Biochemist: Which surface of the target does the binder cover?

Structural biologist: The target is an ACT domain-containing protein from Hyphomicrobiales. The binder, a nanobody, covers one face of a helix, the loop after it and the edge of the neighbouring strands. The structures and binding effects we discuss are all computed predictions, not measurements.

Biochemist: Here is the target: MTNLAQPFVLTLTCDDRAGIVAAVTSQLHVLDTNIVESNQYWDRATNCFFMRIAFTPSGETSADRIERGLAPVLGQFEMQGRLIDCRKVTS

And the starting nanobody, numbered sequentially rather than by an antibody scheme: QVQLQESGGGLVQAGGSLRLSCAVSGITASDLNHYWYRQAPGKQRELVAIIDGDGGKQYADSAKGRFTISRDNTKNTVYLQMDNLKPEDTAVYYCNAGRGLQGYWGQGTQVTVSS

Structure prediction before any mutation:
């Protein structure tokens, strides 16, 4: 009886610039996801931006579909990222 | 260590063709999704093409019908064939590869299309 859905977790890093949060969250909306938790940190001394988002999909999707859907935003801001599918962490 | 190295850029006249290569070392290329991006001076880096681990392909509207992404598993290399090139295609082209958005970037190769 372990049917509770686990979220995806996305972490992102890049140099800080205007519009990162809006672009990321807008694209997640296009992908029909529901944001559960969002944390951002900006290190002013190094101008590094960090973001962690936990979200659940509204319907069937895969980590691969989400990764491909985020590719334009990752390019736009020259980001590095990691997407973890918490629904299937061990398989 | 995983490394990506682009090559095949250069100067070409409009209407011409180039084939870009992205040599992958340190990991099997078919285990990753591969992306081609480009960045023109003063513009944001934009996605051009995707090839996934199963060989599925996607293209940006600006590339459809002119560009073809492919992978040669025996050479562990991803290609971007660019045909009917236009001056608007002038940019630095980057390959990127990732699993779960964990990405590796190459250093880029310059493509210049003269009119």
């Amino acid at each position: 009886m372990t049917n509770l859905a686990q979220p995806f977790v996305l972490t992102l890093t890049c140099d800080d610039r205007a519009g990162i949060v809006a672009a990321v969250t807008s694209q997640l909306h296009v992908l029909d996801t529901n944001i559960v938790e969002s944390n951002q940190y900006w290190d002013r001394a190094t101008n590094c931006f960090f973001m962690r988002i936990a979200f659940t999909p509204s319907g069937e999707t895969s980590a691969d579909r989400i990764e491909r859907g985020l590719a334009p935003v990752l390019g736009q801001f020259e980001m590095q990222g990691r997407l973890i599918d918490c629904r299937k962490v061990t398989s | 260590q995983v490394q990506l190295q682009e090559s095949g850029g250069g100067l070409v006249q409009a209407g011409g063709s180039l084939r870009l290569s992205c040599a992958v070392s340190g990991i099997t290329a078919s285990d990753l999704n591969h992306y081609w991006y480009r960045q023109a001076p003063g513009k944001q880096r934009e996605l051009v093409a995707i090839i996934d681990g199963d060989g599925g392909k996607q293209y940006a509207d600006s590339a459809k019908g002119r560009f073809t992404i492919s992978r040669d598993n025996t050479k562990n290399t991803v290609y971007l064939q660019m045909d009917n090139l236009k001056p608007e295609d002038t940019a630095v082209y980057y390959c990127n590869a990732g699993r779960g958005l964990q990405g590796y970037w190459g250093q880029g190769t310059q493509v210049t299309v003269s009119s």

What do D52S/L101G do to it?

Structural biologist: Predicted affinity falls. The binder's Asp52, in CDR2, had a salt bridge to the target's Arg68, while Leu101, in CDR3, lay against the target's Glu67, Leu74 and the strand from Gly81 to Leu83. The variant has no reliable pose, and either loss could be responsible.

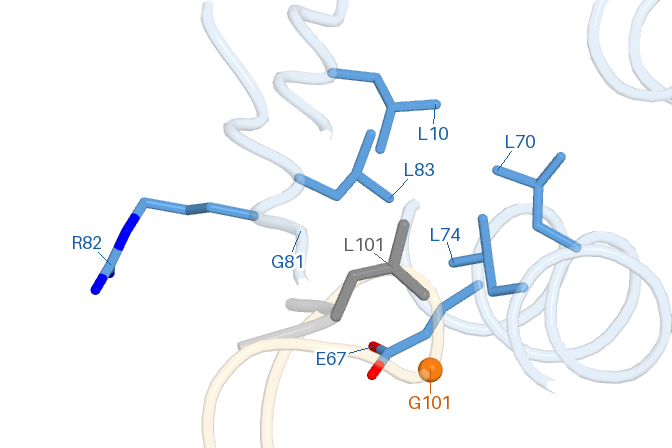
L101G near the target's Glu67, Leu74 and Leu83, with the old side chain gray, the new one orange and target residues blue. In every panel, a dashed line is a polar contact in that particular model; the discussion ignores those that don't recur across predictions.

Biochemist: Back on the starting design, what about G100N in CDR3?

Structural biologist: Predicted affinity rises, making this the best design so far. Asparagine keeps glycine's backbone hydrogen bonds to the target's Glu67 and Leu83 and also rests against Leu83. That added contact may be the benefit.

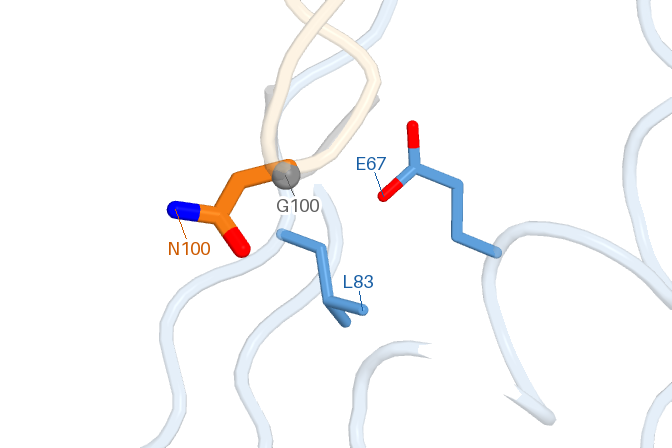
G100N with the target's Glu67 and Leu83.

Biochemist: And adding D52T/G103Q?

Structural biologist: Predicted affinity is much higher, and both mutations are kept. Thr52 gives up the salt bridge and only grazes the target's Arg68. In CDR3, where Gly103 had no lasting contact, glutamine lies against the target's Gln80 and bonds to it through its backbone. The binder's Asn100 and Leu101 also gain hydrogen bonds to the target strand. A better attached loop could explain the gain, though the two mutations aren't separated.

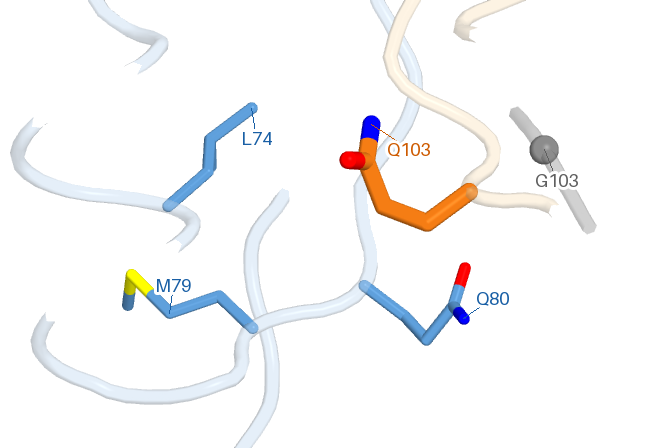
G103Q with the target's Leu74, Met79 and Gln80.

Biochemist: How does Q58E/Q103L compare with that?

Structural biologist: It comes out behind in the prediction. In CDR2, Glu58 turns a hydrogen bond with the target's Arg68 into a salt bridge. Leu103 touches the target's Leu74 but loses Gln80, and the binder's Asn100 loses some of its hold on Leu83. Perhaps the strand contacts outweigh the new charge pair.

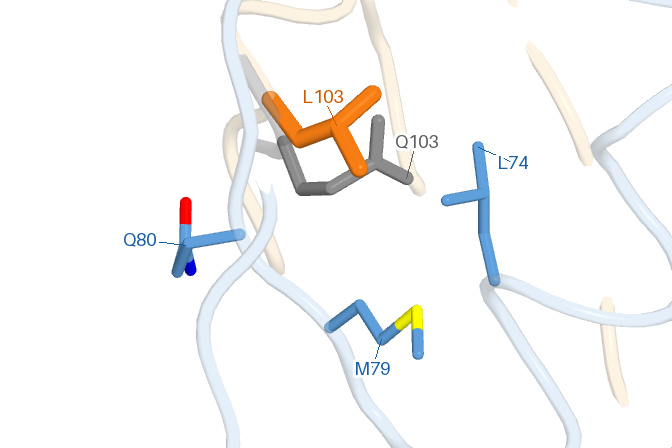
Q103L with the target's Leu74, Met79 and Gln80.

Biochemist: What happens with N33D/L101V?

Structural biologist: Predicted affinity falls sharply, and the binder can't be placed with confidence. Asn33, in CDR1, hydrogen-bonded to the target's Asp64, so aspartate would bring like charges together. Valine is shorter than leucine and may not reach the target's Leu10 and Leu83. Either could hurt.

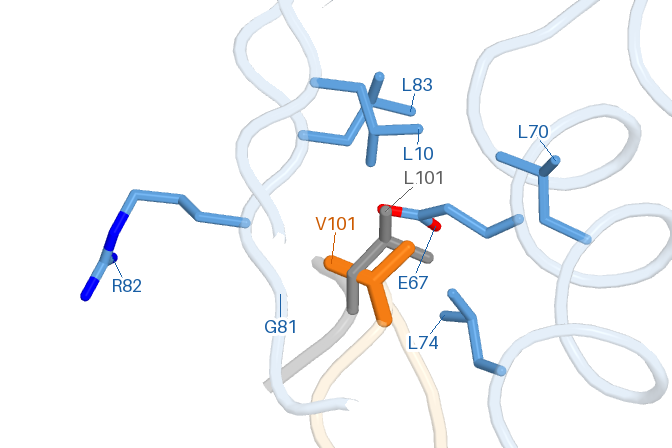
L101V among the target's Leu10, Leu74 and Leu83.

Biochemist: And D31Y, also in CDR1?

Structural biologist: It is predicted to destabilize the complex greatly. Neither residue has a lasting contact with the target. The binder's Asn100 loses a hydrogen bond to the target's Leu83, but the contacts don't really explain so large a drop.

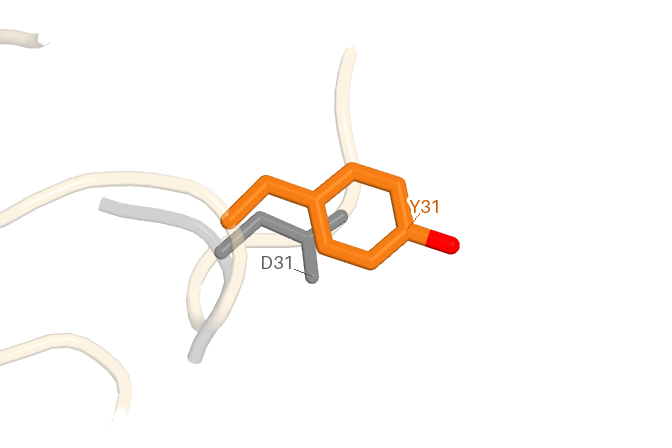
D31Y, with no target residue near enough to be drawn.

Biochemist: What about N100R/L101A?

Structural biologist: Predicted affinity is far lower. Arg100 still lies against the target's Leu83 but lacks asparagine's side-chain bond to its backbone. Ala101 keeps the target's Gly81 and Arg82 while losing Leu10, Glu67 and Leu83. A methyl group probably leaves that hollow underfilled, although arginine may share the blame.

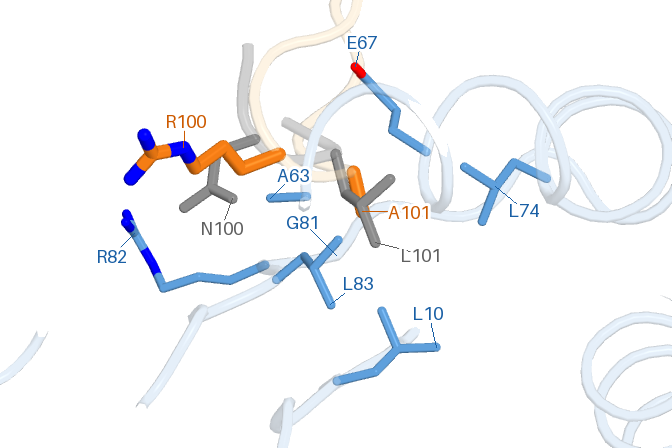
N100R/L101A with the target's Leu10, Glu67, Arg82 and Leu83.

Biochemist: And L101N alone?

Structural biologist: Predicted affinity falls steeply, with no dependable pose. Asparagine is close to leucine in size, but its amide is costly to remove from water. This suggests that the site beside the target's Leu10 and Leu83 needs a nonpolar occupant.

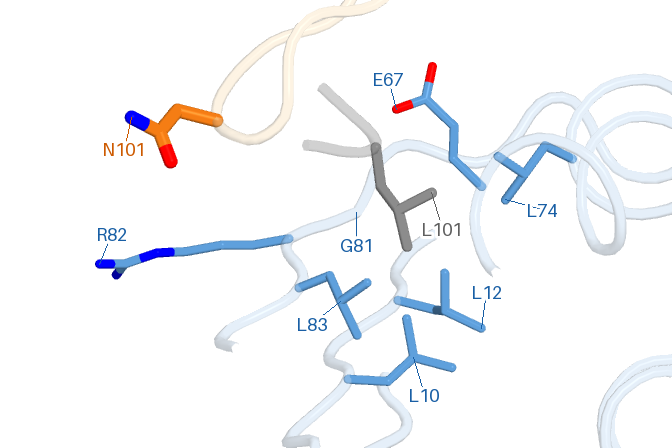
L101N laid onto the earlier design's pose, near the target's Leu10, Leu74 and Leu83.

Biochemist: How does N33R/Y35F fare?

Structural biologist: It comes out far behind in the prediction. Arg33 replaces a hydrogen bond to the target's Asp64 with salt bridges to Asp64 and Glu67. Phe35, also in CDR1, still touches the target's Ala71 but lacks the hydroxyl that bonded to Glu67. That bond may matter, or arginine may fit awkwardly despite its complementary charge.

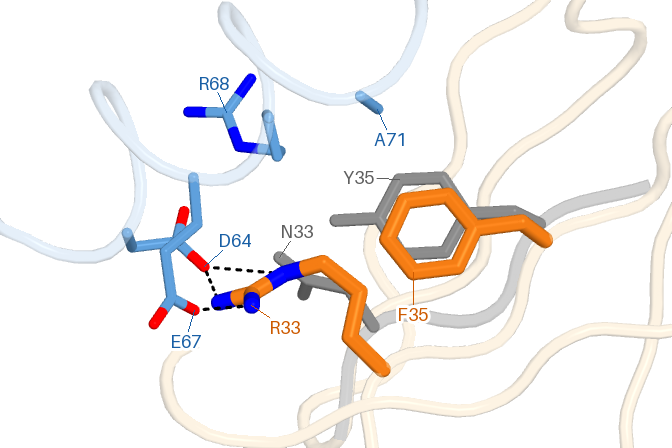
N33R/Y35F with the target's Asp64, Glu67 and Ala71.

Biochemist: And Y35D/L101S?

Structural biologist: Predicted affinity is much lower, and no trustworthy pose emerges. Asp35 would swap the ring on the target's Ala71 for a negative charge near Glu67. Ser101 is small and polar where leucine met nonpolar side chains. Both are plausible causes.

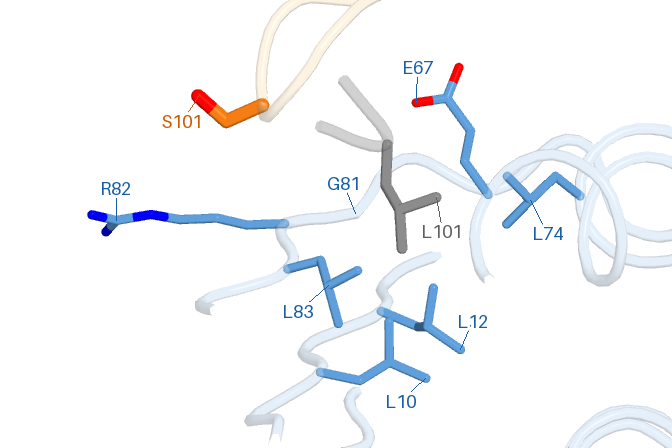
L101S laid onto the earlier design's pose, near the target's Leu10, Leu74 and Leu83.

Biochemist: What do G56E/G98N do?

Structural biologist: They are predicted to stabilize the complex, so this becomes the best design so far. Position 56, in CDR2, has no lasting contact before or after. In CDR3, Asn98 rests against the target's Glu67, which glycine only brushed. The binder's Asn33 gains a hydrogen bond to Glu67, and Gln103 now bonds to the backbone of the target's Leu74 and Met79. The loop may sit better, but neither mutation can be credited alone.

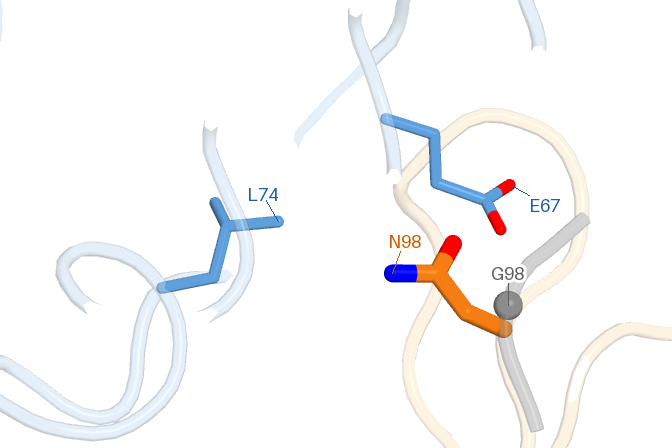
G98N with the target's Glu67 and Leu74.

Biochemist: From there, what about N100D/L101F?

Structural biologist: Predicted affinity is essentially unchanged, so neither is kept. Asp100 loses the target's Leu83 and makes a backbone bond to Glu67. Phe101 keeps most of leucine's contacts and also reaches the target's Ile66, Leu70 and Leu74. The hollow seems to accept a ring, though a gain there could mask a loss at 100.

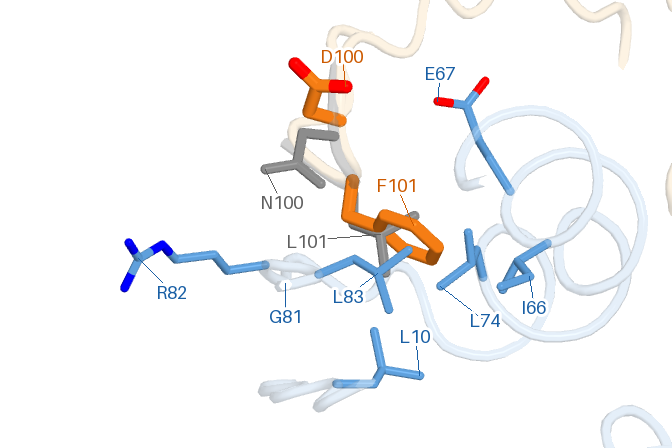
N100D/L101F with the target's Leu10, Ile66, Leu74 and Leu83.

Biochemist: And Y35K/Q58G?

Structural biologist: Predicted affinity falls a long way. Lys35 touches the target's Ala71 but doesn't replace tyrosine's bond to Glu67. Gly58 loses the bond to the target's Arg68, which pairs with the binder's Glu56 instead. Every replacement of Tyr35 has fared badly, hinting that ring and hydroxyl both count, but each came with a second mutation.

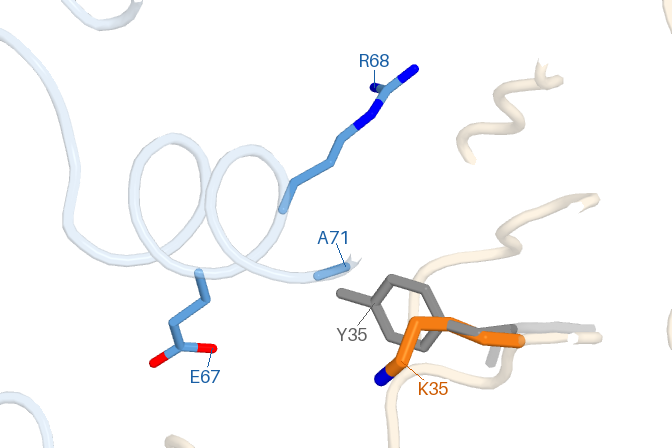
Y35K with the target's Glu67, Arg68 and Ala71.

Biochemist: What does Q103H do?

Structural biologist: It is predicted to destabilize the complex strongly. Glutamine bonded to the target's Leu74, Met79 and Gln80, whereas histidine hardly meets them. Its shorter, stiffer side chain probably can't position a hydrogen-bond donor in the same way.

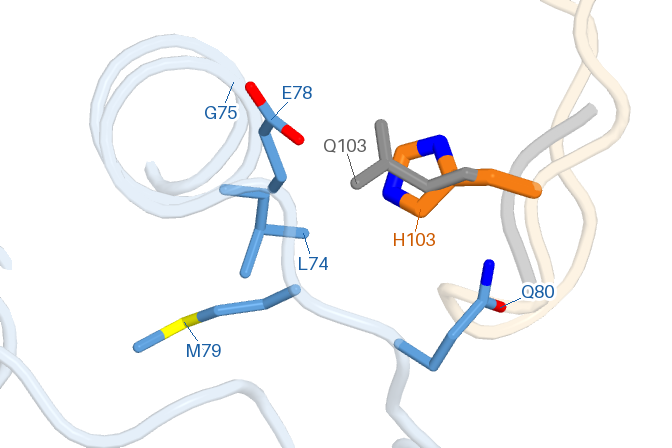
Q103H with the target's Leu74, Met79 and Gln80.

Biochemist: And Q103E?

Structural biologist: Here too, predicted affinity is far lower. Glutamate loses those bonds and just skims the target's Gly81. It has glutamine's shape but can't donate hydrogen bonds to backbone carbonyls, which points to the amide as the useful feature.

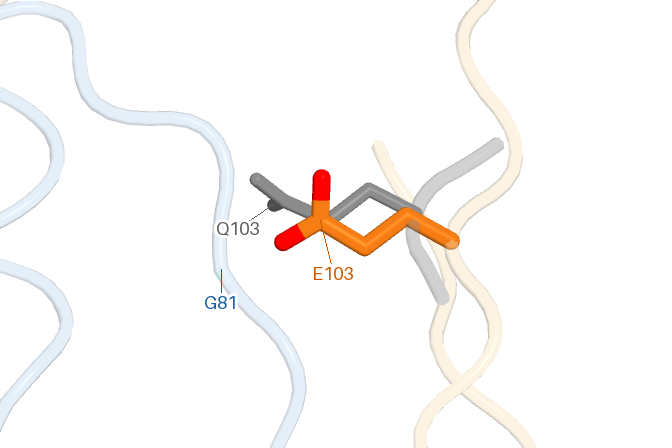
Q103E near the target's Gly81, with the old binder laid onto the new pose.

Biochemist: How about N33D/N98H?

Structural biologist: The pair lands far behind in the prediction, with its placement uncertain. The binder's Asn33 bonded to the target's Asp64 and Glu67, both of which could repel aspartate. Histidine might also crowd the spot where Asn98 met Glu67.

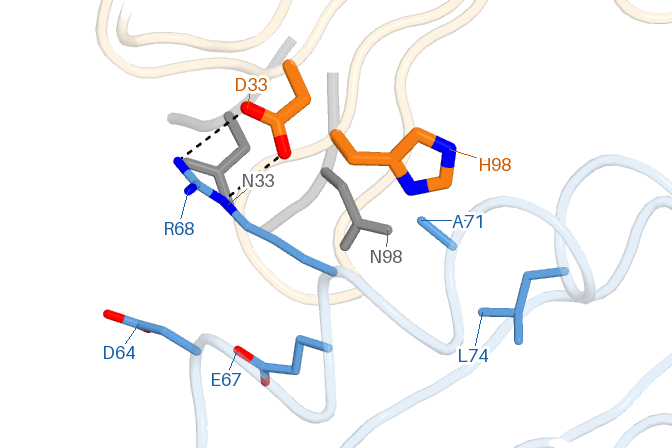
N33D/N98H with the target's Asp64, Glu67 and Arg68.

Biochemist: And Q58E/Q103Y?

Structural biologist: Predicted affinity falls heavily. Glu58 again forms a salt bridge with the target's Arg68. Tyr103 lies against the target's Leu74 but makes none of glutamine's hydrogen bonds. As with leucine, touching that surface seems a poor substitute, though Glu58's own effect is unknown.

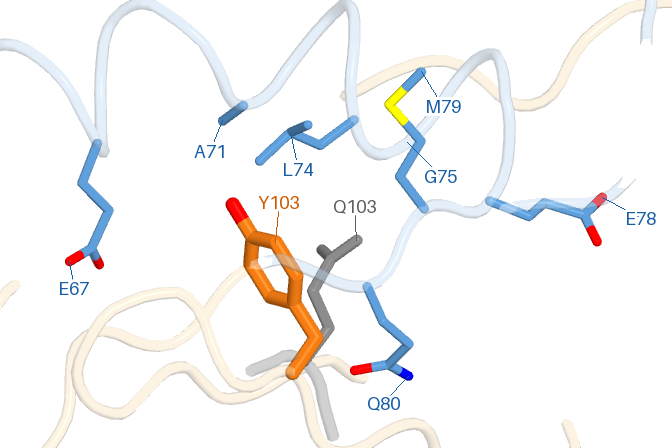
Q103Y with the target's Leu74, Met79 and Gln80.

Biochemist: What about Q102L in CDR3?

Structural biologist: Predicted affinity stays about level, and it isn't kept. Glutamine only brushed the target's Gln80 and Gly81, and leucine does likewise with Gly81 and Arg82. Some contacts shift elsewhere, but this side chain appears to contribute little.

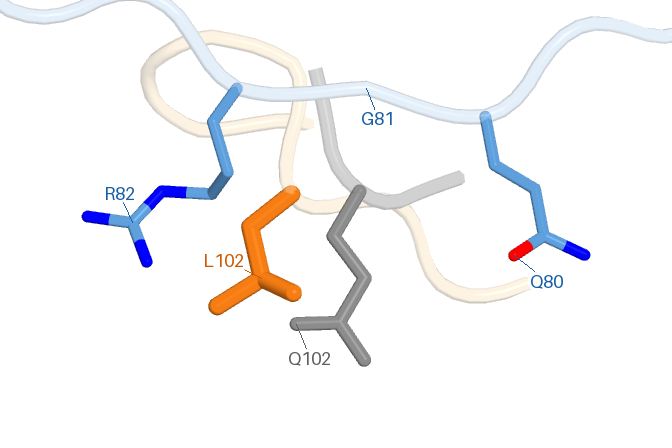
Q102L with the target's Gln80, Gly81 and Arg82.

Biochemist: Which design is best overall?

Structural biologist: The one carrying D52T/G56E/G98N/G100N/G103Q. Its predicted affinity is far higher than the starting design's, and its interface is modelled with confidence.

Its sequence is: QVQLQESGGGLVQAGGSLRLSCAVSGITASDLNHYWYRQAPGKQRELVAIITGDGEKQYADSAKGRFTISRDNTKNTVYLQMDNLKPEDTAVYYCNANRNLQQYWGQGTQVTVSS

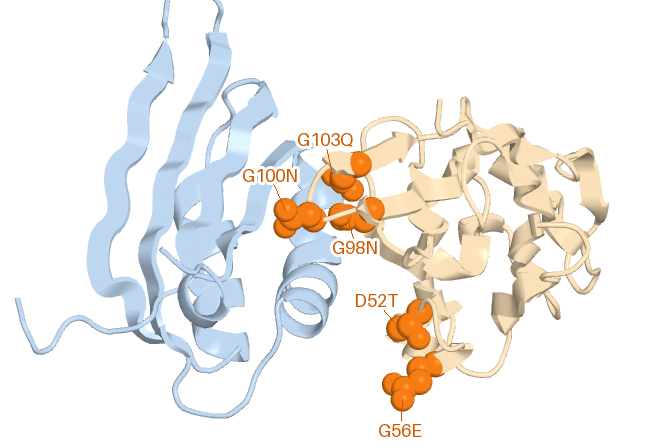
The whole final complex, with the target pale blue, the binder pale orange and side chains that differ from the start as orange spheres.

Biochemist: So what does this target want from a binder?

Structural biologist: The predictions favor a CDR3 that bonds to the target's exposed backbone while filling the hollow between helix and strand. That means a large nonpolar side chain at binder position 101, leucine or possibly phenylalanine, glutamine at 103 for the target's Leu74 and Met79, and asparagine at 100 for Leu83. Position 102 looks more tolerant.

Along the helix, they favor neutral hydrogen-bonding groups: the binder's Asn33 and Tyr35 facing Asp64 and Glu67, and Gln58 facing Arg68, although these were only changed in pairs. The framework's Tyr37 and Leu47 cover the target's Ala71, and Arg45 pairs with its Glu78, but none was varied.

The predictions argue against small or polar residues at 101, losing the amide at 103, tyrosine at 31 and probably negative charge at 33 or 35. Nor do they suggest chasing salt bridges, since no variant that added one came out ahead.